A tryptophan, displayed on a short helix a turn beyond an arginine, is the landmark of this site. It belongs to a methylated-DNA–[protein]-cysteine S-methyltransferase from Chloroflexota, or possibly one domain of it. The binder was a nanobody of 121 residues. Every complex structure and every effect on binding described here was computed, not measured.

Target sequence: MTGFFERVYRVVRRIPPGRVVSYGDVARMLEHPHAARTVGWALGSLPEGSGVPWQRVINSEGRVSTSHQEDGVNLQRALLEAEGVEFDESGRVDWGRFGWVGLSRQEIEALLDA

Starting nanobody: EVQLVESGGGLVQAGGFLRLSCELRGSVFSTIDSAWFRQAPGKEREFVAGMFDTTIYAEFVKGRFTISRDNAKSTVYLQMSSLKPEDTAIYFCARLVERIVGGIDYWTRYWGRGTQVTVSS

The two are predicted to dock like this:
């Protein structure tokens, strides 16, 4: 049986480069619409070199996590900018330009084990 | 300064029981989430159990462990039963706390130093 953390990783691997989703979007795709923080814990638990594109998951306000901030540099933002994602003056991403539509229910079921 | 202090680890025979404790010391605005992770020698750290916006357990737990919390003591527990040699690892507590500075929410994750659990056959 695939655990919730592994289900998060499988969904996140499907986010295209240069696109973003919210923690809540991932939670909703996994039929746990109230588990956005649990999604955050799953992504924050990834080892280095995992290959899971955790940087593509941001908060619903369009902002990156401050947990990757050091000396005025945010790793998540830097990785997203390298993928072509743009941030406005207040550090927010335009959902219309960079938001990912996600996976259909059928695609989710095929991905997980339904 | 916020500090997480784990205790309750030790050497136990297979099939045995342990209760791990994780006390939060220091001042915070609130405690949001608590979790247990583990790391065996030569392996990557892995999730065990968490009390987040929902309570979840890693697949390998299979009902053998229970996470719980005592708010009066600022402590989270991991009750471990039916222990197996495969459960041998350093167990780490992690907690997400809320700090409000200038009206802005800052959520900071802290990690404990870990407590060793060794399960002999």
């Amino acid at each position: 049986m695939t655990g919730f953390f592994e289900r998060v990783y499988r969904v996140v691997r499907r986010i295209p480069p240069g696109r973003v989703v919210s923690y809540g979007d991932v939670a909703r795709m996994l039929e746990h619409p109230h588990a956005a923080r649990t999604v955050g814990w799953a992504l924050g638990s990834l080892p280095e070199g995992s290959g899971v594109p955790w940087q593509r998951v941001i908060n619903s306000e369009g902002r990156v996590s401050t947990s990757h901030q050091e000396d005025g540099v945010n790793l998540q933002r830097a990785l997203l900018e390298a993928e072509g994602v743009e941030f406005d003056e207040s550090g927010r991403v335009d959902w219309g330009r960079f938001g990912w539509v996600g996976l259909s229910r059928q695609e989710i079921e095929a991905l997980l084990d339904a | 300064e916020v500090q997480l202090v784990e205790s309750g680890g030790g050497l136990v025979q297979a099939g045995g029981f342990l209760r791990l404790s994780c006390e939060l010391r220091g001042s915070v605005f609130s405690t949001i989430d608590s979790a247990w992770f583990r790391q065996a020698p030569g392996k990557e750290r892995e999730f065990v159990a968490g009390m987040f916006d929902t309570t979840i357990y890693a697949e390998f737990v299979k009902g053998r462990f229970t996470i719980s919390r005592d708010n009066a003591k600022s402590t989270v527990y991991l009750q471990m039963s039916s222990l197996k040699p495969e459960d041998t690892a350093i167990y780490f507590c992690a907690r997400l706390v809320e700090r409000i500075v200038g009206g802005i929410d800052y959520w900071t994750r802290y990690w404990g130093r870990g407590t060793q659990v060794t399960v002999s056959s």

Residues are numbered sequentially along each chain, without an antibody scheme. Each design carried one mutation and was compared with the template, the best nanobody up to that point.

## Design 1: Tryptophan in place of Asp33

The nanobody's Asp33, in CDR1, made a salt bridge with the target's Arg37 and a hydrogen bond to its Trp41, touching both. With tryptophan there, predicted affinity fell sharply, and the complex could not be modelled reliably. Losing the charge while adding a bulky ring probably spoiled both bonds.

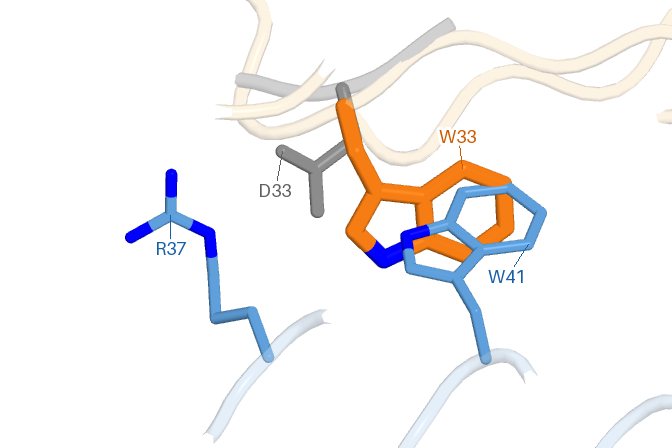
Tryptophan (orange) in place of Asp33 (gray), laid onto the template's pose beside the target's Arg37 and Trp41 (blue). Only one of the repeated predictions is pictured each time, with dashes for its possible hydrogen bonds; some don't hold up in repeat predictions, and the text doesn't count them.

## Design 2: Asparagine in place of Phe52

Phe52, in the nanobody's CDR2, nestled against the target's Phe5, Thr38 and Trp41. The asparagine design scored far below the template and had no convincing binding mode. A small polar amide is presumably a poor substitute for a ring among aromatic neighbors.

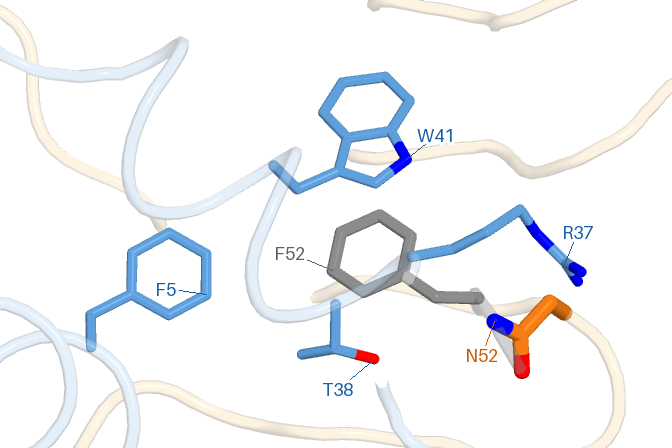
Asparagine in place of Phe52, overlaid on the template's pose with target Phe5, Arg37, Thr38 and Trp41.

## Design 3: Threonine in place of Ala94

At the base of CDR3, the nanobody's Ala94 touched the target's Trp41. Threonine was computed to be strongly unfavorable, leaving the nanobody's placement uncertain. Its hydroxyl may have been buried without a hydrogen-bonding partner.

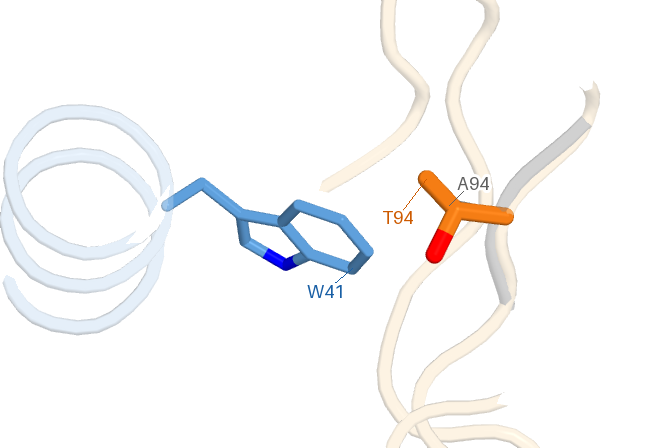
Threonine in place of Ala94, overlaid on the template's pose with target Trp41.

## Design 4: Glycine in place of Phe52

This mutation removed the side chain that lay against the target's Phe5, Thr38 and Trp41. The design was predicted to bind much more weakly. No dependable complex emerged, plausibly because glycine left a hole where the ring had been.

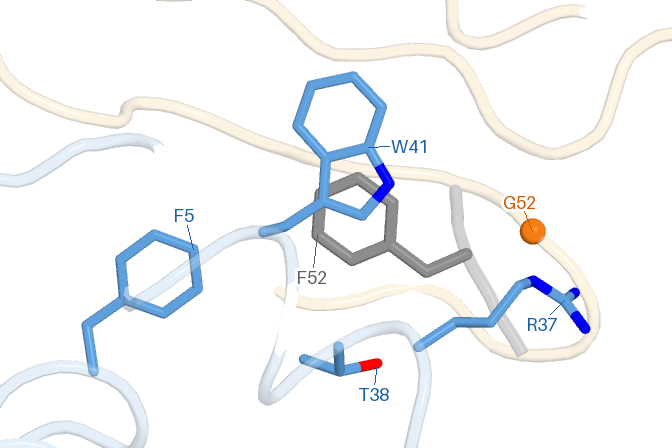
Glycine in place of Phe52, overlaid on the template's pose with target Phe5, Arg37, Thr38 and Trp41.

## Design 5: Serine in place of Arg109

The nanobody's Arg109, in CDR3, rested against the target's Trp41. The serine version was expected to be a far weaker binder, and its position on the target was unresolved. Arginine's long stem can cover an aromatic ring, and serine was probably too short to do so.

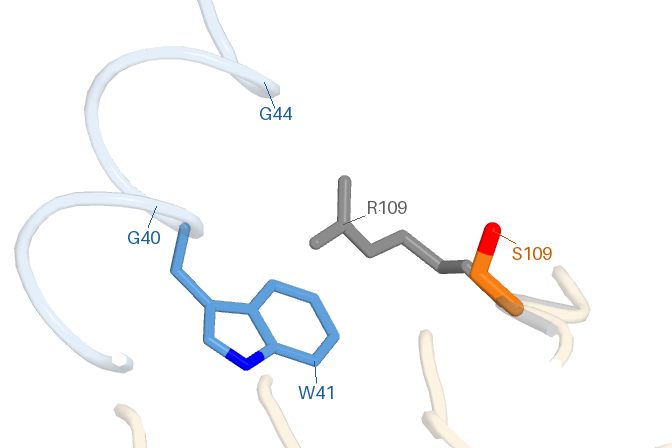
Serine in place of Arg109, overlaid on the template's pose with target Gly40, Trp41 and Gly44.

## Design 6: Aspartate in place of Thr54

Thr54, in CDR2, only grazed the target's Ala35 and Thr38. Aspartate left predicted affinity about level, so the starting nanobody remained the template.

The new side chain touched and hydrogen-bonded to the target's His34, and the nanobody's Asp53 gained a salt bridge with target Arg37. Meanwhile, nanobody Asp33 lost its packing against Arg37, Asp53 its hydrogen bond to the target's Ala36 backbone, and Ile56 its contact with target Thr38. Gains and losses seem to have cancelled.

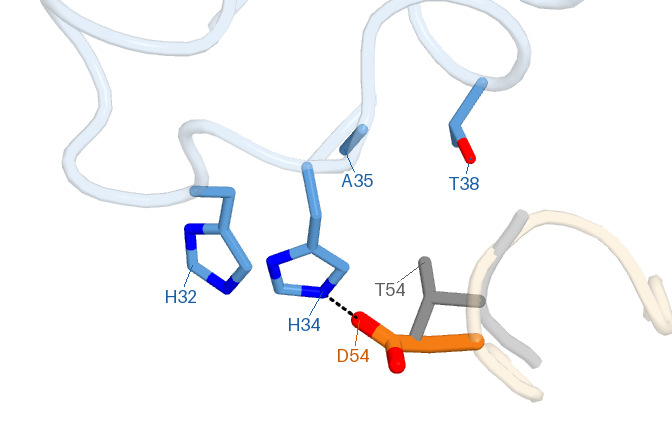
Aspartate in place of Thr54, with target His32, His34, Ala35 and Thr38.

## Design 7: Tyrosine in place of Phe52

Tyrosine added just a hydroxyl to the ring that met the target's Phe5, Thr38 and Trp41. Predicted affinity dropped steeply, with no trustworthy model of the complex. The spot may be too snug, or too nonpolar, for the extra oxygen.

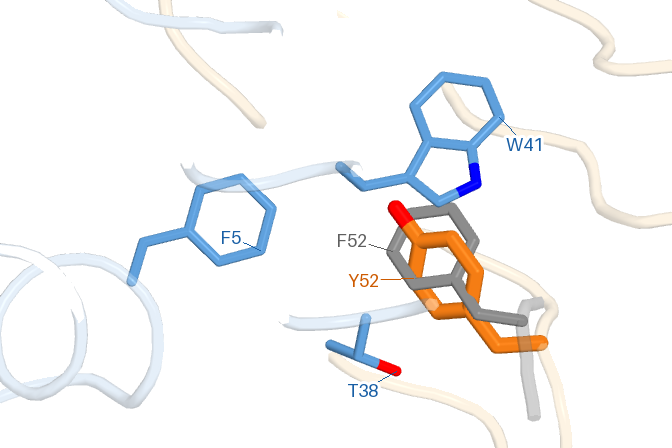
Tyrosine in place of Phe52, overlaid on the template's pose with target Phe5, Thr38 and Trp41.

## Design 8: Glutamate in place of Asp53

The nanobody's Asp53, in CDR2, touched the target's His34, Ala35 and Arg37. It also hydrogen-bonded to Thr38 and to the backbone of Ala36, Arg37 and Thr38. The glutamate design was predicted to bind more tightly and became the template.

Glutamate kept the same partners, so the contacts did not explain the gain. These backbone groups lie at the start of a helix, where free amide hydrogens attract a carboxylate, and a longer side chain may have reached them with less strain.

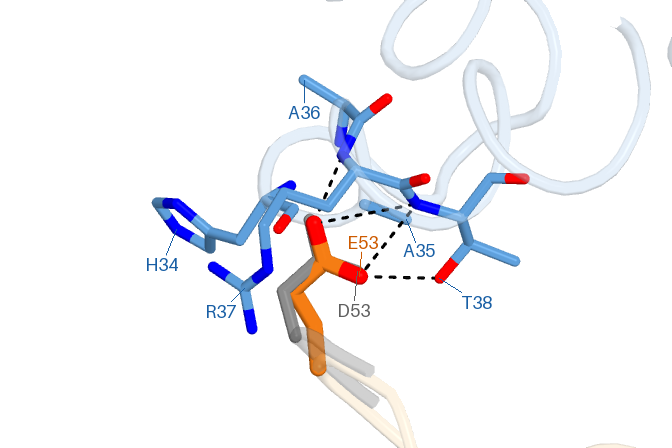
Glutamate in place of Asp53, with target His34, Ala35, Ala36, Arg37 and Thr38.

## Design 9: Alanine in place of Phe52

In the new template, Phe52 still sat against the target's Phe5, Thr38 and Trp41. Trimming it to alanine was computed to be highly unfavorable and gave no credible complex. A methyl group is nonpolar but probably filled too little of the space.

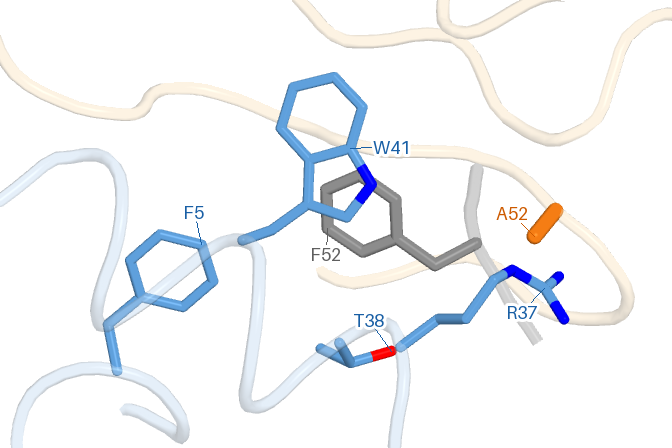
Alanine in place of Phe52, overlaid on the template's pose with target Phe5, Arg37, Thr38 and Trp41.

## Design 10: Valine in place of Ala94

Valine enlarged the small nanobody side chain touching the target's Trp41. The design scored about the same as the template, and alanine stayed.

Valine kept the Trp41 contact, and the nanobody's Glu53 gained a salt bridge with target Arg37. Since valine and threonine are similar in shape, threonine's problem may have been polarity, although the two were tried on different templates.

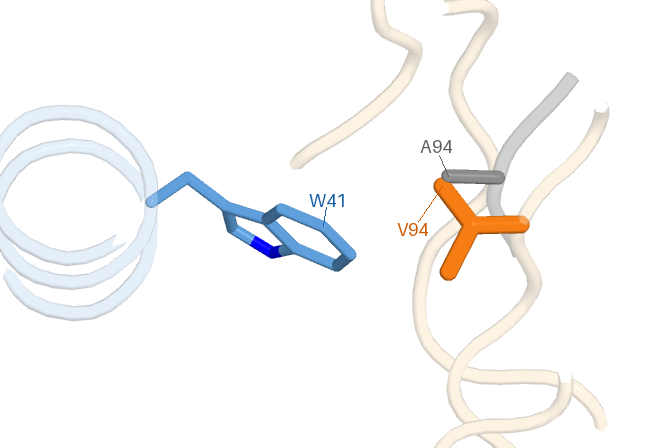
Valine in place of Ala94, with target Trp41.

## Design 11: Serine in place of Phe52

Here a small polar residue replaced the ring facing the target's Phe5, Thr38 and Trp41. The result scored far below the template, without a well-defined binding mode. Serine likely offered neither the bulk nor the nonpolar surface this patch needed.

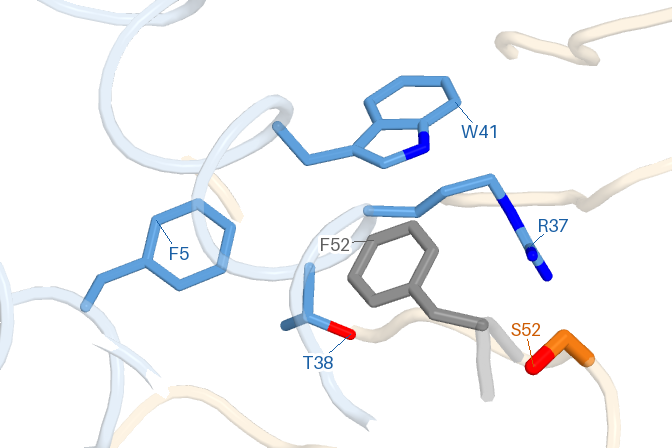
Serine in place of Phe52, overlaid on the template's pose with target Phe5, Arg37, Thr38 and Trp41.

## Design 12: Tyrosine in place of Phe52, with Glu53

Tyrosine was tried on the Glu53 template, again replacing the ring beside the target's Phe5, Thr38 and Trp41. It was predicted to bind much more weakly and could not be placed with confidence. Changing the neighboring residue had apparently not made the hydroxyl any more welcome.

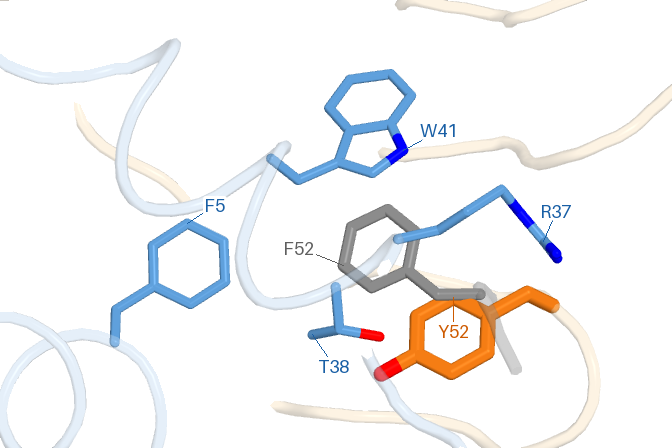
Tyrosine in place of Phe52, overlaid on the template's pose with target Phe5, Arg37, Thr38 and Trp41.

## Design 13: Serine in place of Asp33

The template's Asp33 paired with the target's Arg37 and both touched and hydrogen-bonded to Trp41. Serine brought a large fall in predicted affinity and an unreliable model. Serine adds no bulk, so the missing carboxylate was the likelier cause.

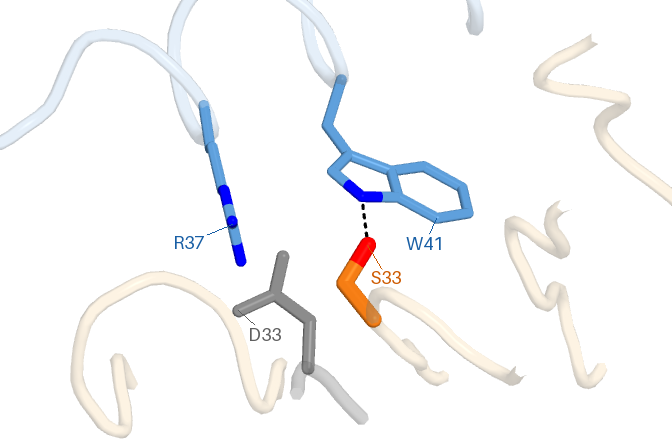
Serine in place of Asp33, with target Arg37 and Trp41.

## Design 14: Leucine in place of Glu53

The nanobody's Glu53 lay against the target's His34, Ala35 and Arg37 and hydrogen-bonded to the helix start from Ala36 to Thr38. With leucine, the nanobody was expected to be a much weaker binder, and no firm arrangement emerged. A hydrocarbon side chain cannot accept hydrogen bonds, so those amides were probably left unsatisfied.

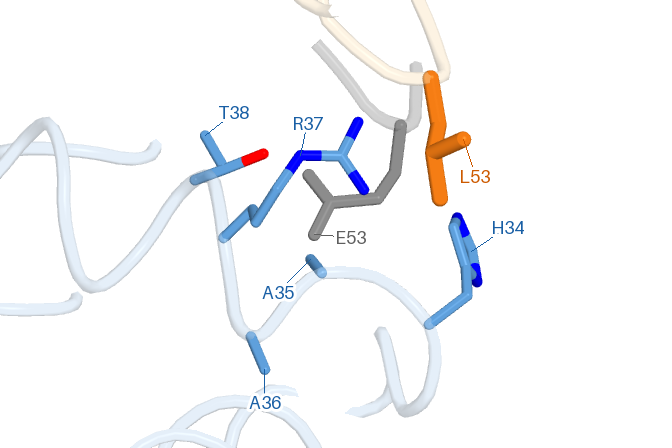
Leucine in place of Glu53, with target His34, Ala35, Ala36, Arg37 and Thr38.

## Design 15: Isoleucine in place of Arg109

This mutation swapped the long, charged residue touching the target's Trp41 for a branched hydrocarbon. Predicted affinity rose, and the design became the template.

Isoleucine contacted Trp41 and also the target's Gly44. Elsewhere, the nanobody's Ile104 reached target Arg63 and its Tyr106 reached Ser65 and His68, while its Ile56 lost touch with target Phe5. Taken with the serine result, this suggested that position 109 needed nonpolar surface rather than charge, though the other new contacts may have contributed.

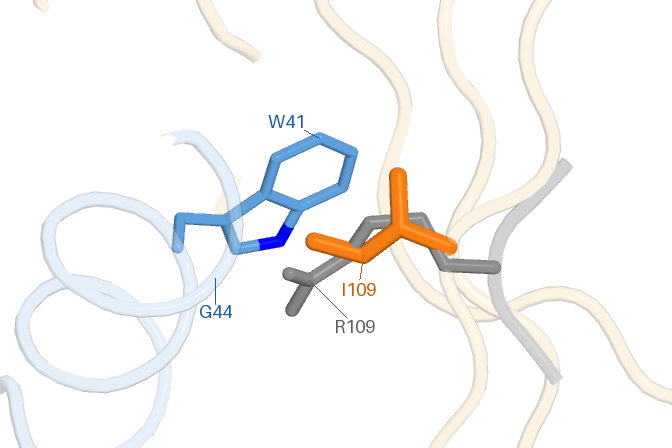
Isoleucine in place of Arg109, with the earlier nanobody laid onto the new pose beside target Trp41 and Gly44.

## Design 16: Leucine in place of Thr54

In this template, the nanobody's Thr54 had no consistent contact with the target. Leucine was computed to be favorable and was carried forward.

The pose shifted, and leucine settled against the target's Phe4, His32, Ala35 and Thr38, with a backbone hydrogen bond to Thr38. The nanobody's Glu44 gained a hydrogen bond to the target's Glu48 backbone, its Glu53 a salt bridge with Arg37, and its Ile56 a contact with Phe4. Nanobody Phe37, Glu59 and Leu96 lost contact with target Phe5, Met1 and Trp41, respectively. Leucine probably filled a partly nonpolar patch that threonine and aspartate had left mostly open, but the shift makes the cause hard to isolate.

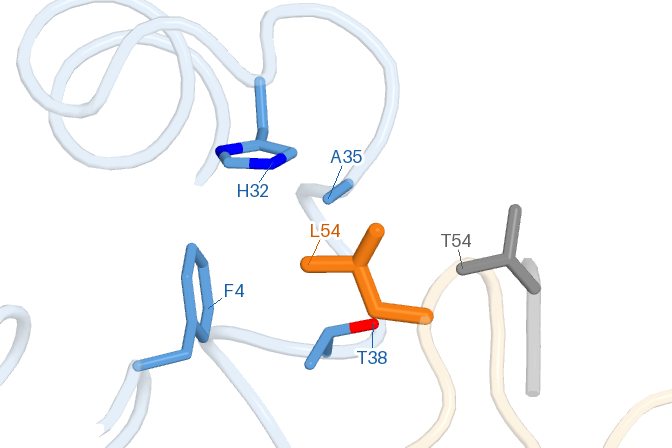
Leucine in place of Thr54, with target Phe4, His32, Ala35 and Thr38.

## Design 17: Asparagine in place of Phe52, with Leu54

After the shift, Phe52 still touched the target's Phe5, Thr38 and Trp41. Asparagine scored far below this template too, and the complex was poorly defined. The added packing from Leu54 apparently could not make up for the missing ring.

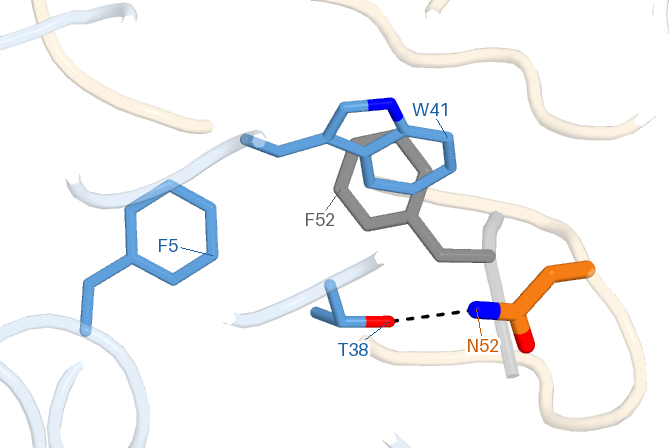
Asparagine in place of Phe52, with target Phe5, Thr38 and Trp41.

## Design 18: Tyrosine in place of Trp107

The nanobody's Trp107, in CDR3, leaned on the target's Arg37. The tyrosine design was predicted to bind more tightly and took over as template.

Tyrosine made no lasting contact with the target, so the contacts offered no explanation. Perhaps the smaller ring eased crowding near Arg37.

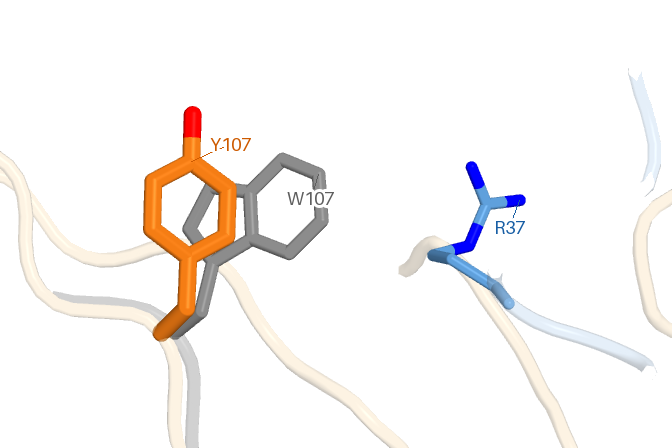
Tyrosine in place of Trp107, with target Arg37.

## Design 19: Arginine in place of Asp33

Arginine reversed the charge of the residue that bridged to the target's Arg37 and hydrogen-bonded to Trp41. Predicted affinity fell a long way, no reliable complex was found, and aspartate stayed. A salt bridge had presumably given way to repulsion between like charges.

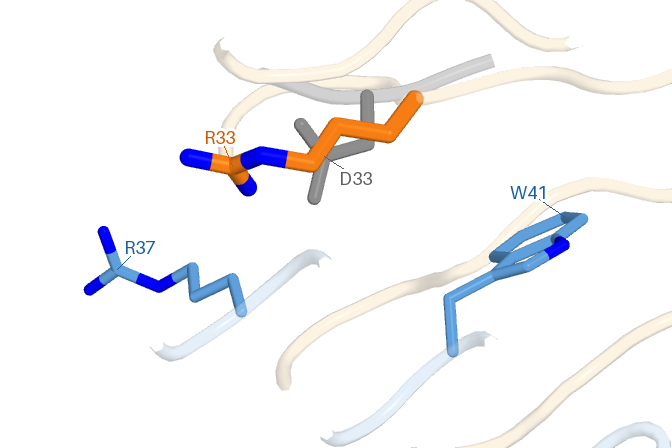
Arginine in place of Asp33, with target Arg37 and Trp41.

## What this target wants

The best nanobody was design 18, with glutamate in place of Asp53, leucine in place of Thr54, tyrosine in place of Trp107 and isoleucine in place of Arg109. It was predicted to bind far more tightly than the starting nanobody, with a confidently modelled interface.

Best sequence: EVQLVESGGGLVQAGGFLRLSCELRGSVFSTIDSAWFRQAPGKEREFVAGMFELTIYAEFVKGRFTISRDNAKSTVYLQMSSLKPEDTAIYFCARLVERIVGGIDYYTIYWGRGTQVTVSS

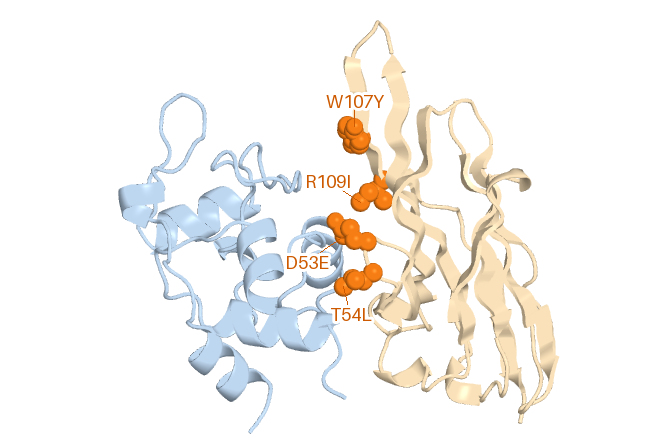
The whole final complex, with the target pale blue, the nanobody pale orange and the side chains that differ from the start as orange spheres.

The predictions favored a nonpolar cover for the target's Trp41 and its neighbors. Phenylalanine at nanobody position 52 appeared central, since every replacement tried, even tyrosine, was strongly disfavored. Isoleucine suited position 109, alanine or valine suited 94, and leucine at 54 extended the cover toward target Phe4. The nanobody's Phe37, Phe47 and Ile56 also lined this surface but were never varied.

Alongside that cover, the predictions favored acidic side chains: aspartate at nanobody position 33 for the target's Arg37 and Trp41, and glutamate at 53 for the start of the helix. Tyrosine was preferred to tryptophan at 107, for unclear reasons. The changes to avoid, by these predictions, were removing either carboxylate, shrinking or hydroxylating the ring at 52, and putting a small polar residue at 94 or 109.